Interviewer: What is the target, and where does the binder sit on it?

Designer: It is CheD, a probable chemoreceptor glutamine deamidase from Desulfuromonadales. A helical minibinder of 77 residues lies across a patch made largely of loops and strands, with hydrophobic side chains bordered by positive charges. Every structure and binding outcome here comes from computational prediction, and none is measured.

Interviewer: The target sequence is: MNQRLRIGIAEMHCARAPGLLVTHGLGSCLGITLYDATAKIGAMAHTLLPEPRPGEEPTRPAKFVVTAVEQMLVELAGMGVVRERLVAKLVGGANMFVALQPPSRELIGERNARAARETLAALNIPLVGEDTGGEHGRSAEFDLSTGDVRIRTLRARDCRAVL

The starting binder is: MSKKENKKFLKKILKALKKVFKAAKKFMKKNGFSEIDIKKLKKLYKKYKKAIKNSDDPDERIVLFNHFVGLVIPLAQ

Each design edits the parent, the best binder so far. Binder F9, in helix 1, rests on target P102. Before I put F9I on the order sheet, is it predicted to hurt binding?

Designer: No, it's essentially neutral, and the parent stays. Isoleucine also rests on target P102, although binder K12 and V20 lose their contacts. The proline apparently doesn't need an aromatic partner.

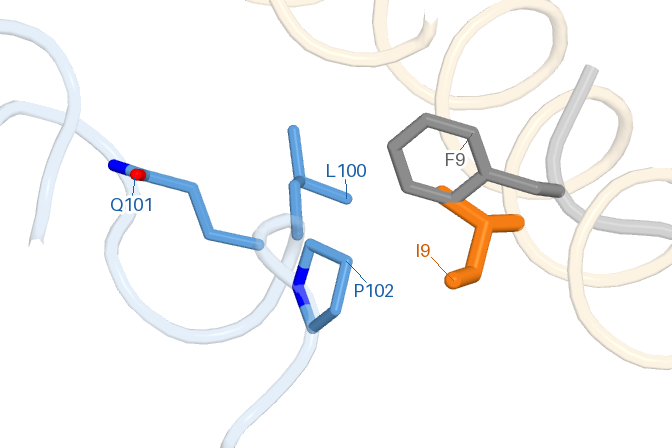
F9I beside target L100, Q101 and P102, with the old side chain gray, the new one orange and target residues blue. These views use one predicted model apiece and draw its polar contacts as dashes; some don't hold up in repeat predictions, and the text doesn't count them.

Interviewer: Binder A23 in helix 1 grazes target V162 and L163, while binder I73 in helix 3 meets target L154 and C159. Does A23L+I73M lose affinity?

Designer: No, predicted affinity is preserved, and neither edit is kept. The leucine finds no stable partner, and the methionine retains only target L154. The extra bulk seems to buy no useful packing.

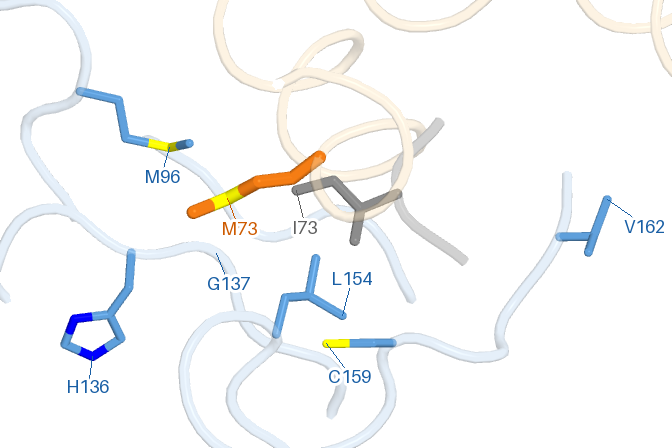
I73M with nearby target residues including M96, L154 and C159.

Interviewer: Binder A76, late in helix 3, touches target V162. How does A76S bind compared with the parent?

Designer: It is predicted to bind just as the parent does, so alanine stays. The more polar serine lets go of target V162, which suggests that this contact contributes little.

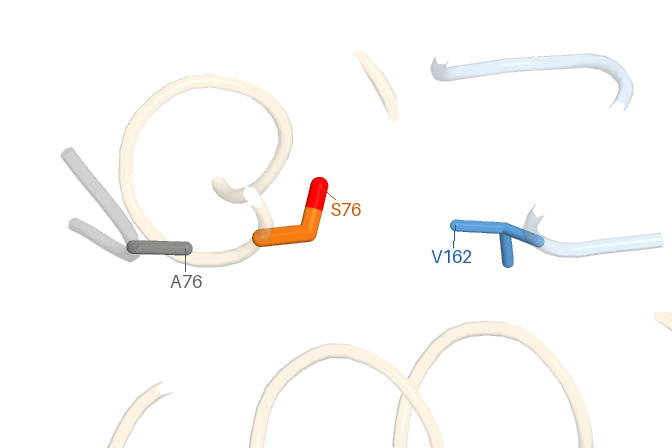
A76S beside target V162.

Interviewer: In helix 3, binder D59 forms salt bridges with target R105 and R111 and touches I108. Binder H67 lies against target I9 and G25, hydrogen bonding to the glycine's backbone. Would D59H+H67I hurt binding?

Designer: Yes, predicted binding suffers, and the pair is dropped. Binder H59 keeps target I108 and hydrogen bonds to R111, but the salt bridges are gone. Binder I67 meets target I9 and C29, with a side chain that cannot hydrogen bond. Either polar loss could be responsible.

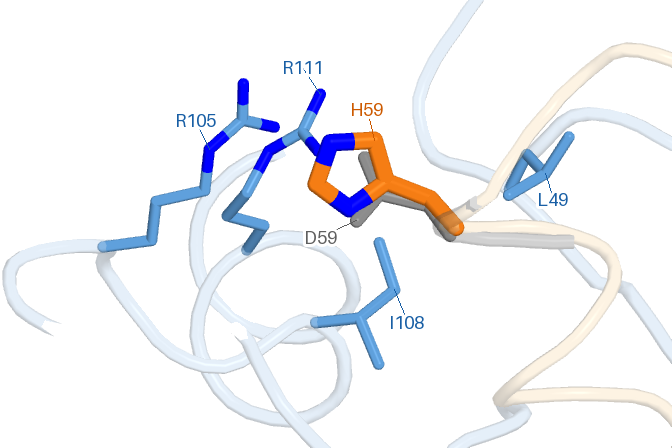
D59H among target L49, R105, I108 and R111.

Interviewer: On the same helix, binder E60 makes a salt bridge with target K63, and binder I62 leans on target Q101. Does E60K+I62R lose affinity?

Designer: Yes, the predicted loss is large, so the parent stands. The binder adopts a different pose, and neither new side chain holds a target contact. Added positive charge may be repelled by this basic part of the target, though I can't divide the blame between the edits.

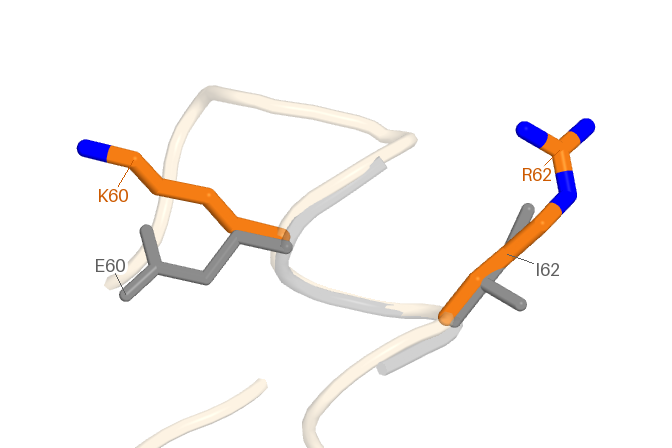
E60K+I62R with the old binder laid onto the new pose, and no target residue near enough to draw.

Interviewer: Binder L71, further along helix 3, covers target H24 and G25. Describe how L71A binds relative to the parent.

Designer: More weakly, by prediction, so it isn't kept. Alanine only brushes target G25 and is probably too short to cover that strand.

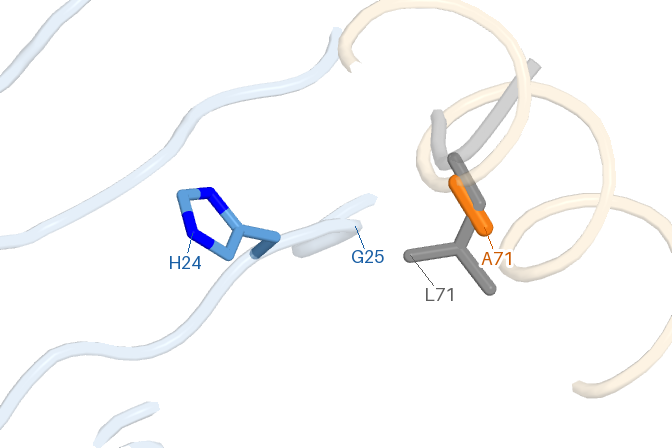
L71A next to target H24 and G25.

Interviewer: L71Y replaces that same leucine over target H24 and G25. Before I order it, does it hurt binding?

Designer: Yes, modelled binding suffers, and leucine stays. Tyrosine leaves both partners and merely grazes target L154. With a smaller and a larger residue both falling short, the spot seems to favor leucine's shape.

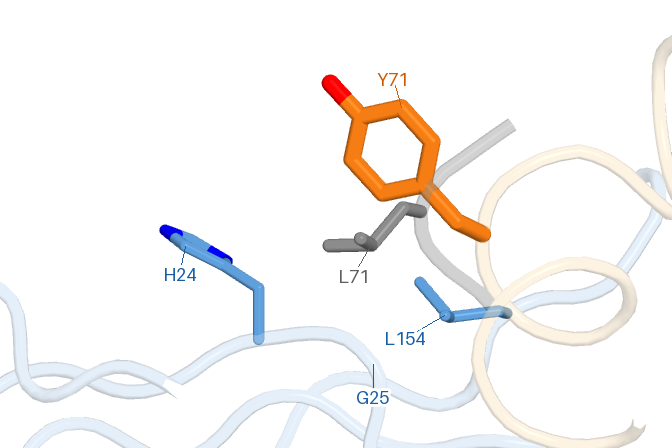
L71Y with target H24, G25 and L154.

Interviewer: Binder F27, in helix 1, has no lasting contact with the target. Does F27E lose affinity?

Designer: No, it gains predicted affinity and becomes the parent. Glutamate has no lasting contact either, so the contacts don't explain the gain.

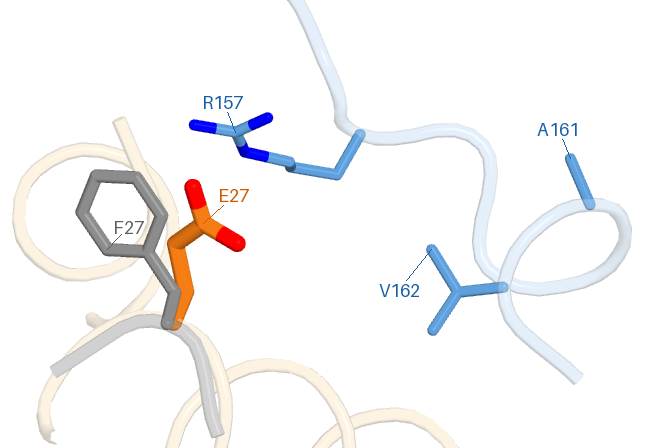
F27E with target R157, A161 and V162.

Interviewer: In this parent, binder I62 touches target Q101 and I108. Binder G70, also in helix 3, skims target G25 and L154. How does I62F+G70N compare?

Designer: It is predicted to bind more tightly, and both edits carry forward. The phenylalanine keeps the old partners and adds target F97 and L100, while the asparagine settles against target G25, M96 and L154. Binder N66 loses its hydrogen bond to target S28, as does binder K12 to target A99. Fuller packing probably outweighs those losses, but neither edit can take the credit alone.

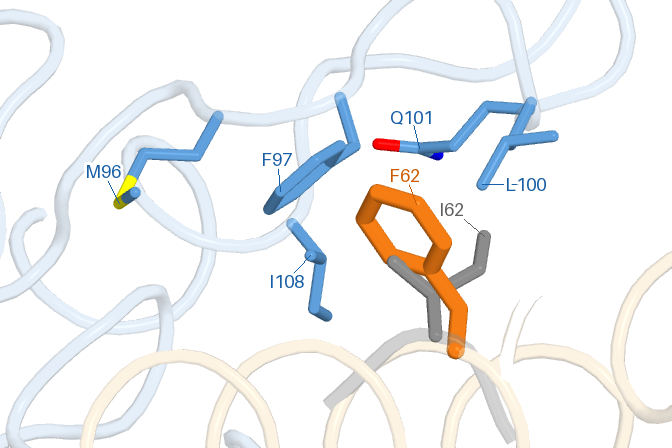
I62F among target M96, F97, L100, Q101 and I108.

Interviewer: Binder L64 in helix 3 sits against target L48. Before L64M goes on the order sheet, does it hurt binding?

Designer: No, the prediction is essentially neutral, and the parent is unchanged. Methionine meets target L48 too, so one hydrophobic side chain seems to stand in for the other.

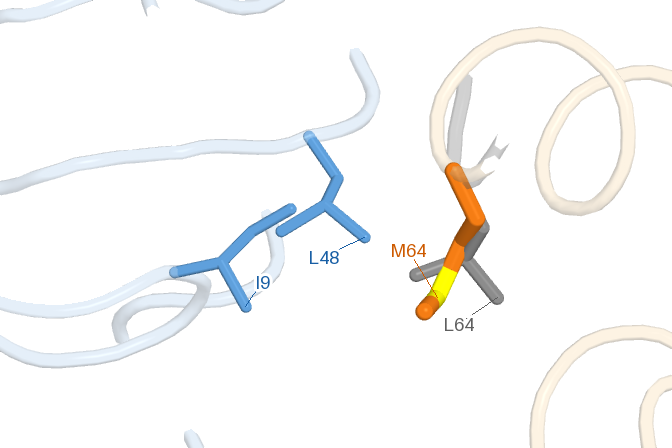
L64M beside target I9 and L48.

Interviewer: Binder N66, midway along helix 3, now only brushes target S28, M96 and F97. Does N66D lose affinity?

Designer: No, computed affinity rises, and this is the new parent. Aspartate nestles against target G27, S28 and F97, hydrogen bonding to both the backbone and side chain of the serine. A carboxylate is a good acceptor for backbone amides and hydroxyls, which likely suits this loop.

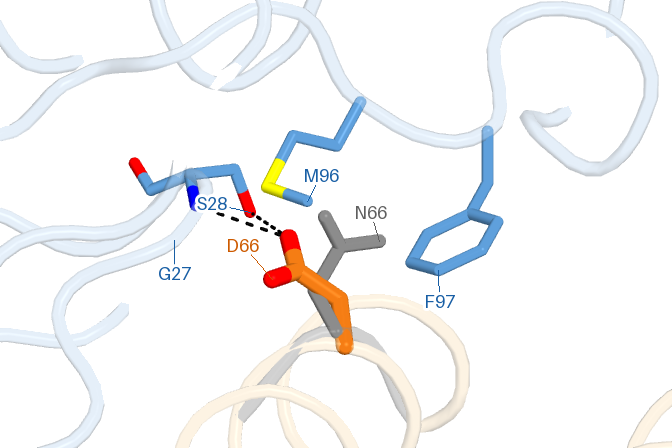
N66D with target G27, S28, M96 and F97.

Interviewer: Binder D66 holds those bonds to target S28, and binder N70 lies on target G25 and M96. Describe how D66Q+N70T binds by comparison.

Designer: About as the parent does, in the prediction, so neither edit is adopted. Glutamine hydrogen bonds to target S28 and the backbone of M96, and threonine meets target G25, G137 and L154. Bonding to the serine may matter more than charge, though the paired edit clouds that reading.

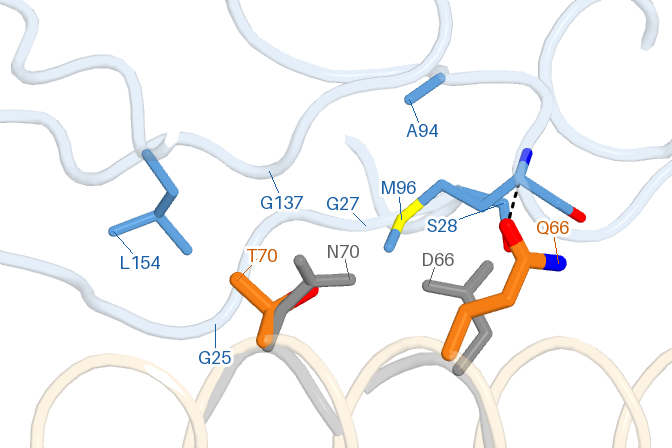
D66Q+N70T among target residues including G25, S28, M96, G137 and L154.

Interviewer: Binder E60 lies along target K63 and forms a salt bridge with it. If I order E60F, should I expect binding to suffer?

Designer: No, it's predicted to be about neutral, and glutamate stays. The ring lies against target L48, L49 and K63, so packing may make up for the salt bridge. Losing that bridge is therefore unlikely to be the whole explanation for E60K+I62R.

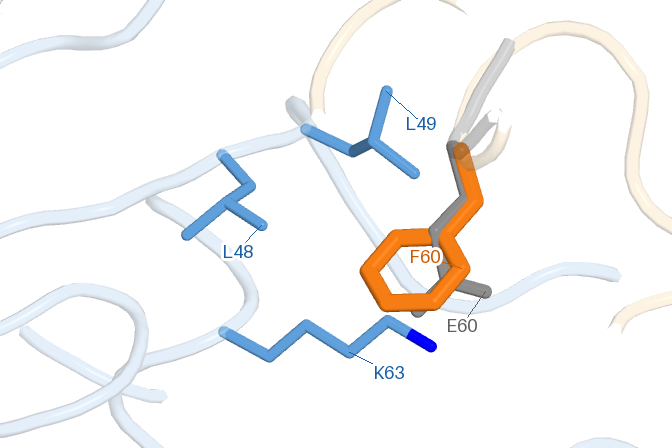
E60F beside target L48, L49 and K63.

Interviewer: Binder V63 in helix 3 touches target L48 and I108. Does V63A lose affinity?

Designer: No, modelled affinity holds, and the parent remains. Alanine keeps target L48 and gives up I108. That may cost little because binder F62 also reaches the isoleucine.

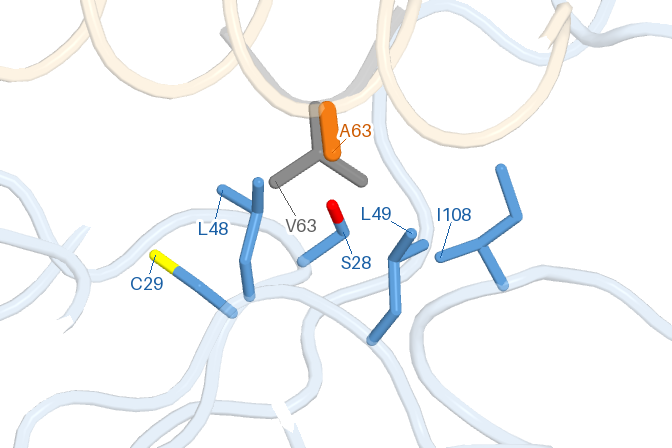
V63A with target residues including L48, L49 and I108.

Interviewer: Near the end of helix 3, binder P74 rests on target L154, and binder A76 now has no regular partner. How does P74V+A76R bind compared with the parent?

Designer: More tightly, according to the prediction, so it becomes the parent. Valine keeps target L154 and adds H24, while arginine makes no stable contact. The added packing could help, as could removing a proline from a helix, but the edits aren't tested separately.

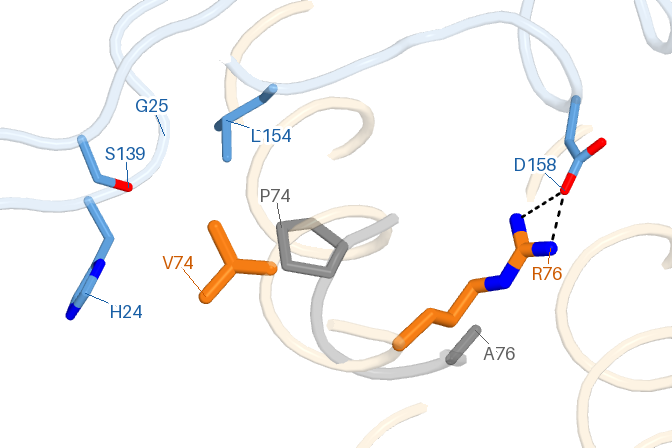
P74V+A76R with target H24, G25, S139, L154 and D158.

Interviewer: Binder V20 in helix 1 has no firm contact in this parent, and the binder's terminal Q77 just reaches target R152. Before I order V20Y+Q77A, does it hurt binding?

Designer: No, it's computed to be essentially neutral, and neither edit is kept. Tyrosine reaches target V162, and alanine stays clear of the target. As with A76S, touching that valine seems to count for little.

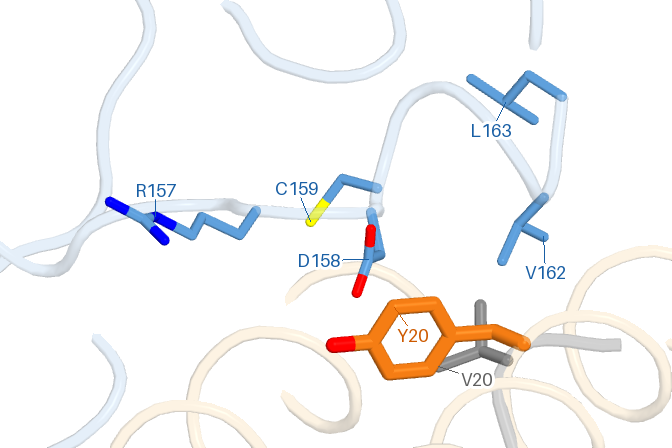
V20Y near target residues including C159, V162 and L163.

Interviewer: Binder A16, in helix 1, lightly touches target L100. Does A16H lose affinity?

Designer: No, affinity is expected to be preserved, and the parent stays. Histidine sits more fully against target L100, while binder D66 slips off target G27. Small gains and losses may cancel.

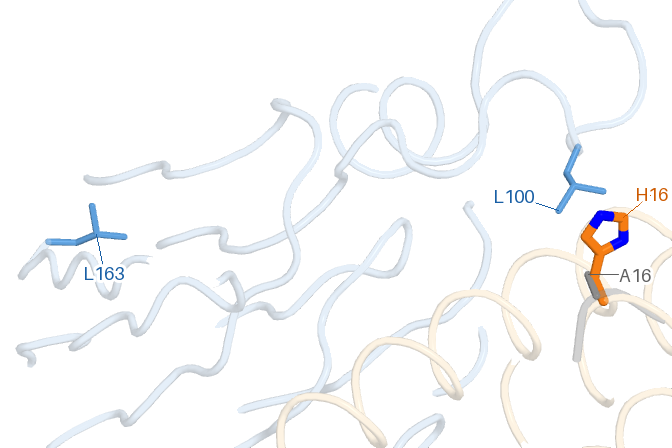
A16H with target L100 and L163.

Interviewer: A turn away, binder K12 also lies against target L100. How does K12A compare with the parent?

Designer: Predicted binding is about the same, so lysine is retained. Alanine loses the contact, which suggests that it bears little load.

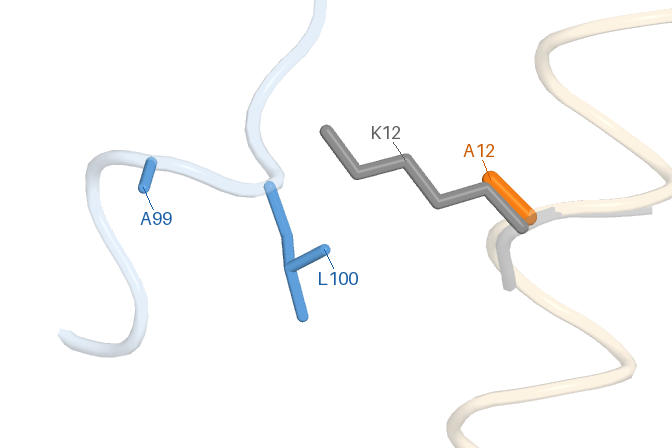
K12A beside target A99 and L100.

Interviewer: Back to binder A16 and its glancing contact with target L100. Before I put A16I on the order sheet, does it hurt binding?

Designer: No, it's predicted to be neutral and isn't carried forward. Isoleucine presses on target L100, while binder N70 loses target M96. As with histidine, more contact here appears to bring no net benefit.

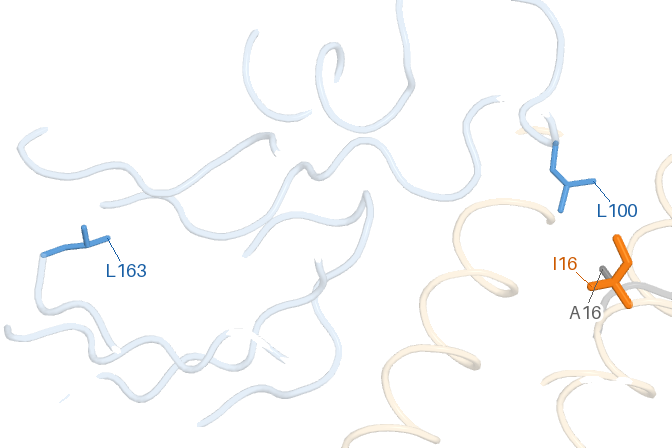
A16I with target L100 and L163.

Interviewer: Which design comes out best overall?

Designer: The one carrying F27E+I62F+N66D+G70N+P74V+A76R. It is predicted to bind far better than the starting binder, and its interface is modelled with confidence.

Its sequence is: MSKKENKKFLKKILKALKKVFKAAKKEMKKNGFSEIDIKKLKKLYKKYKKAIKNSDDPDERFVLFDHFVNLVIVLRQ

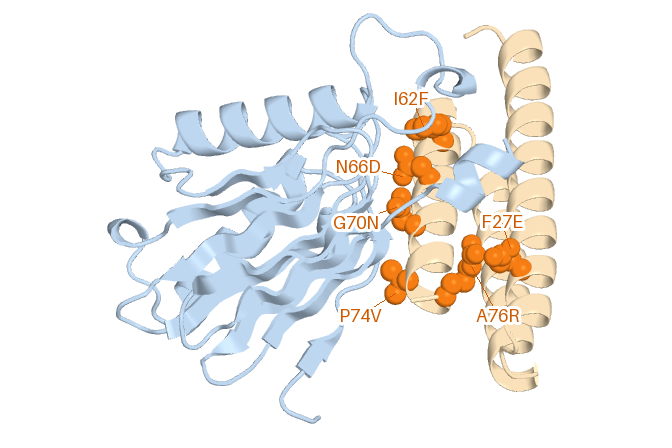
The whole final complex, with the target pale blue, the binder pale orange and side chains that differ from the start as orange spheres.

Interviewer: So what does this target want from a binder?

Designer: The predictions favor an interface carried by helix 3, with hydrophobic packing around a few polar anchors. Binder F62, F65 and V69 cover the target loop around F97. Binder L71, I73 and V74 cover the target strands at H24 and L154, with leucine preferred over alanine or tyrosine at 71. Binder N70 fills the space beside target G25 and M96. The support for binder F62, N70 and V74 comes from paired edits.

At binder position 66, the predictions favor a side chain that hydrogen bonds to target S28, with the clearest evidence for aspartate. They also favor keeping binder D59 against target R111 and binder H67 on the backbone of target G25, although those are only tested together. Glutamate is preferred over phenylalanine at binder position 27, for reasons the contacts don't reveal.

Extra bulk on helix 1 facing target L100 or V162 brings no predicted gain. Binder position 60 accepts glutamate or phenylalanine, but the predictions most strongly favor avoiding positive charges at 60 and 62 together, beside the target's basic edge.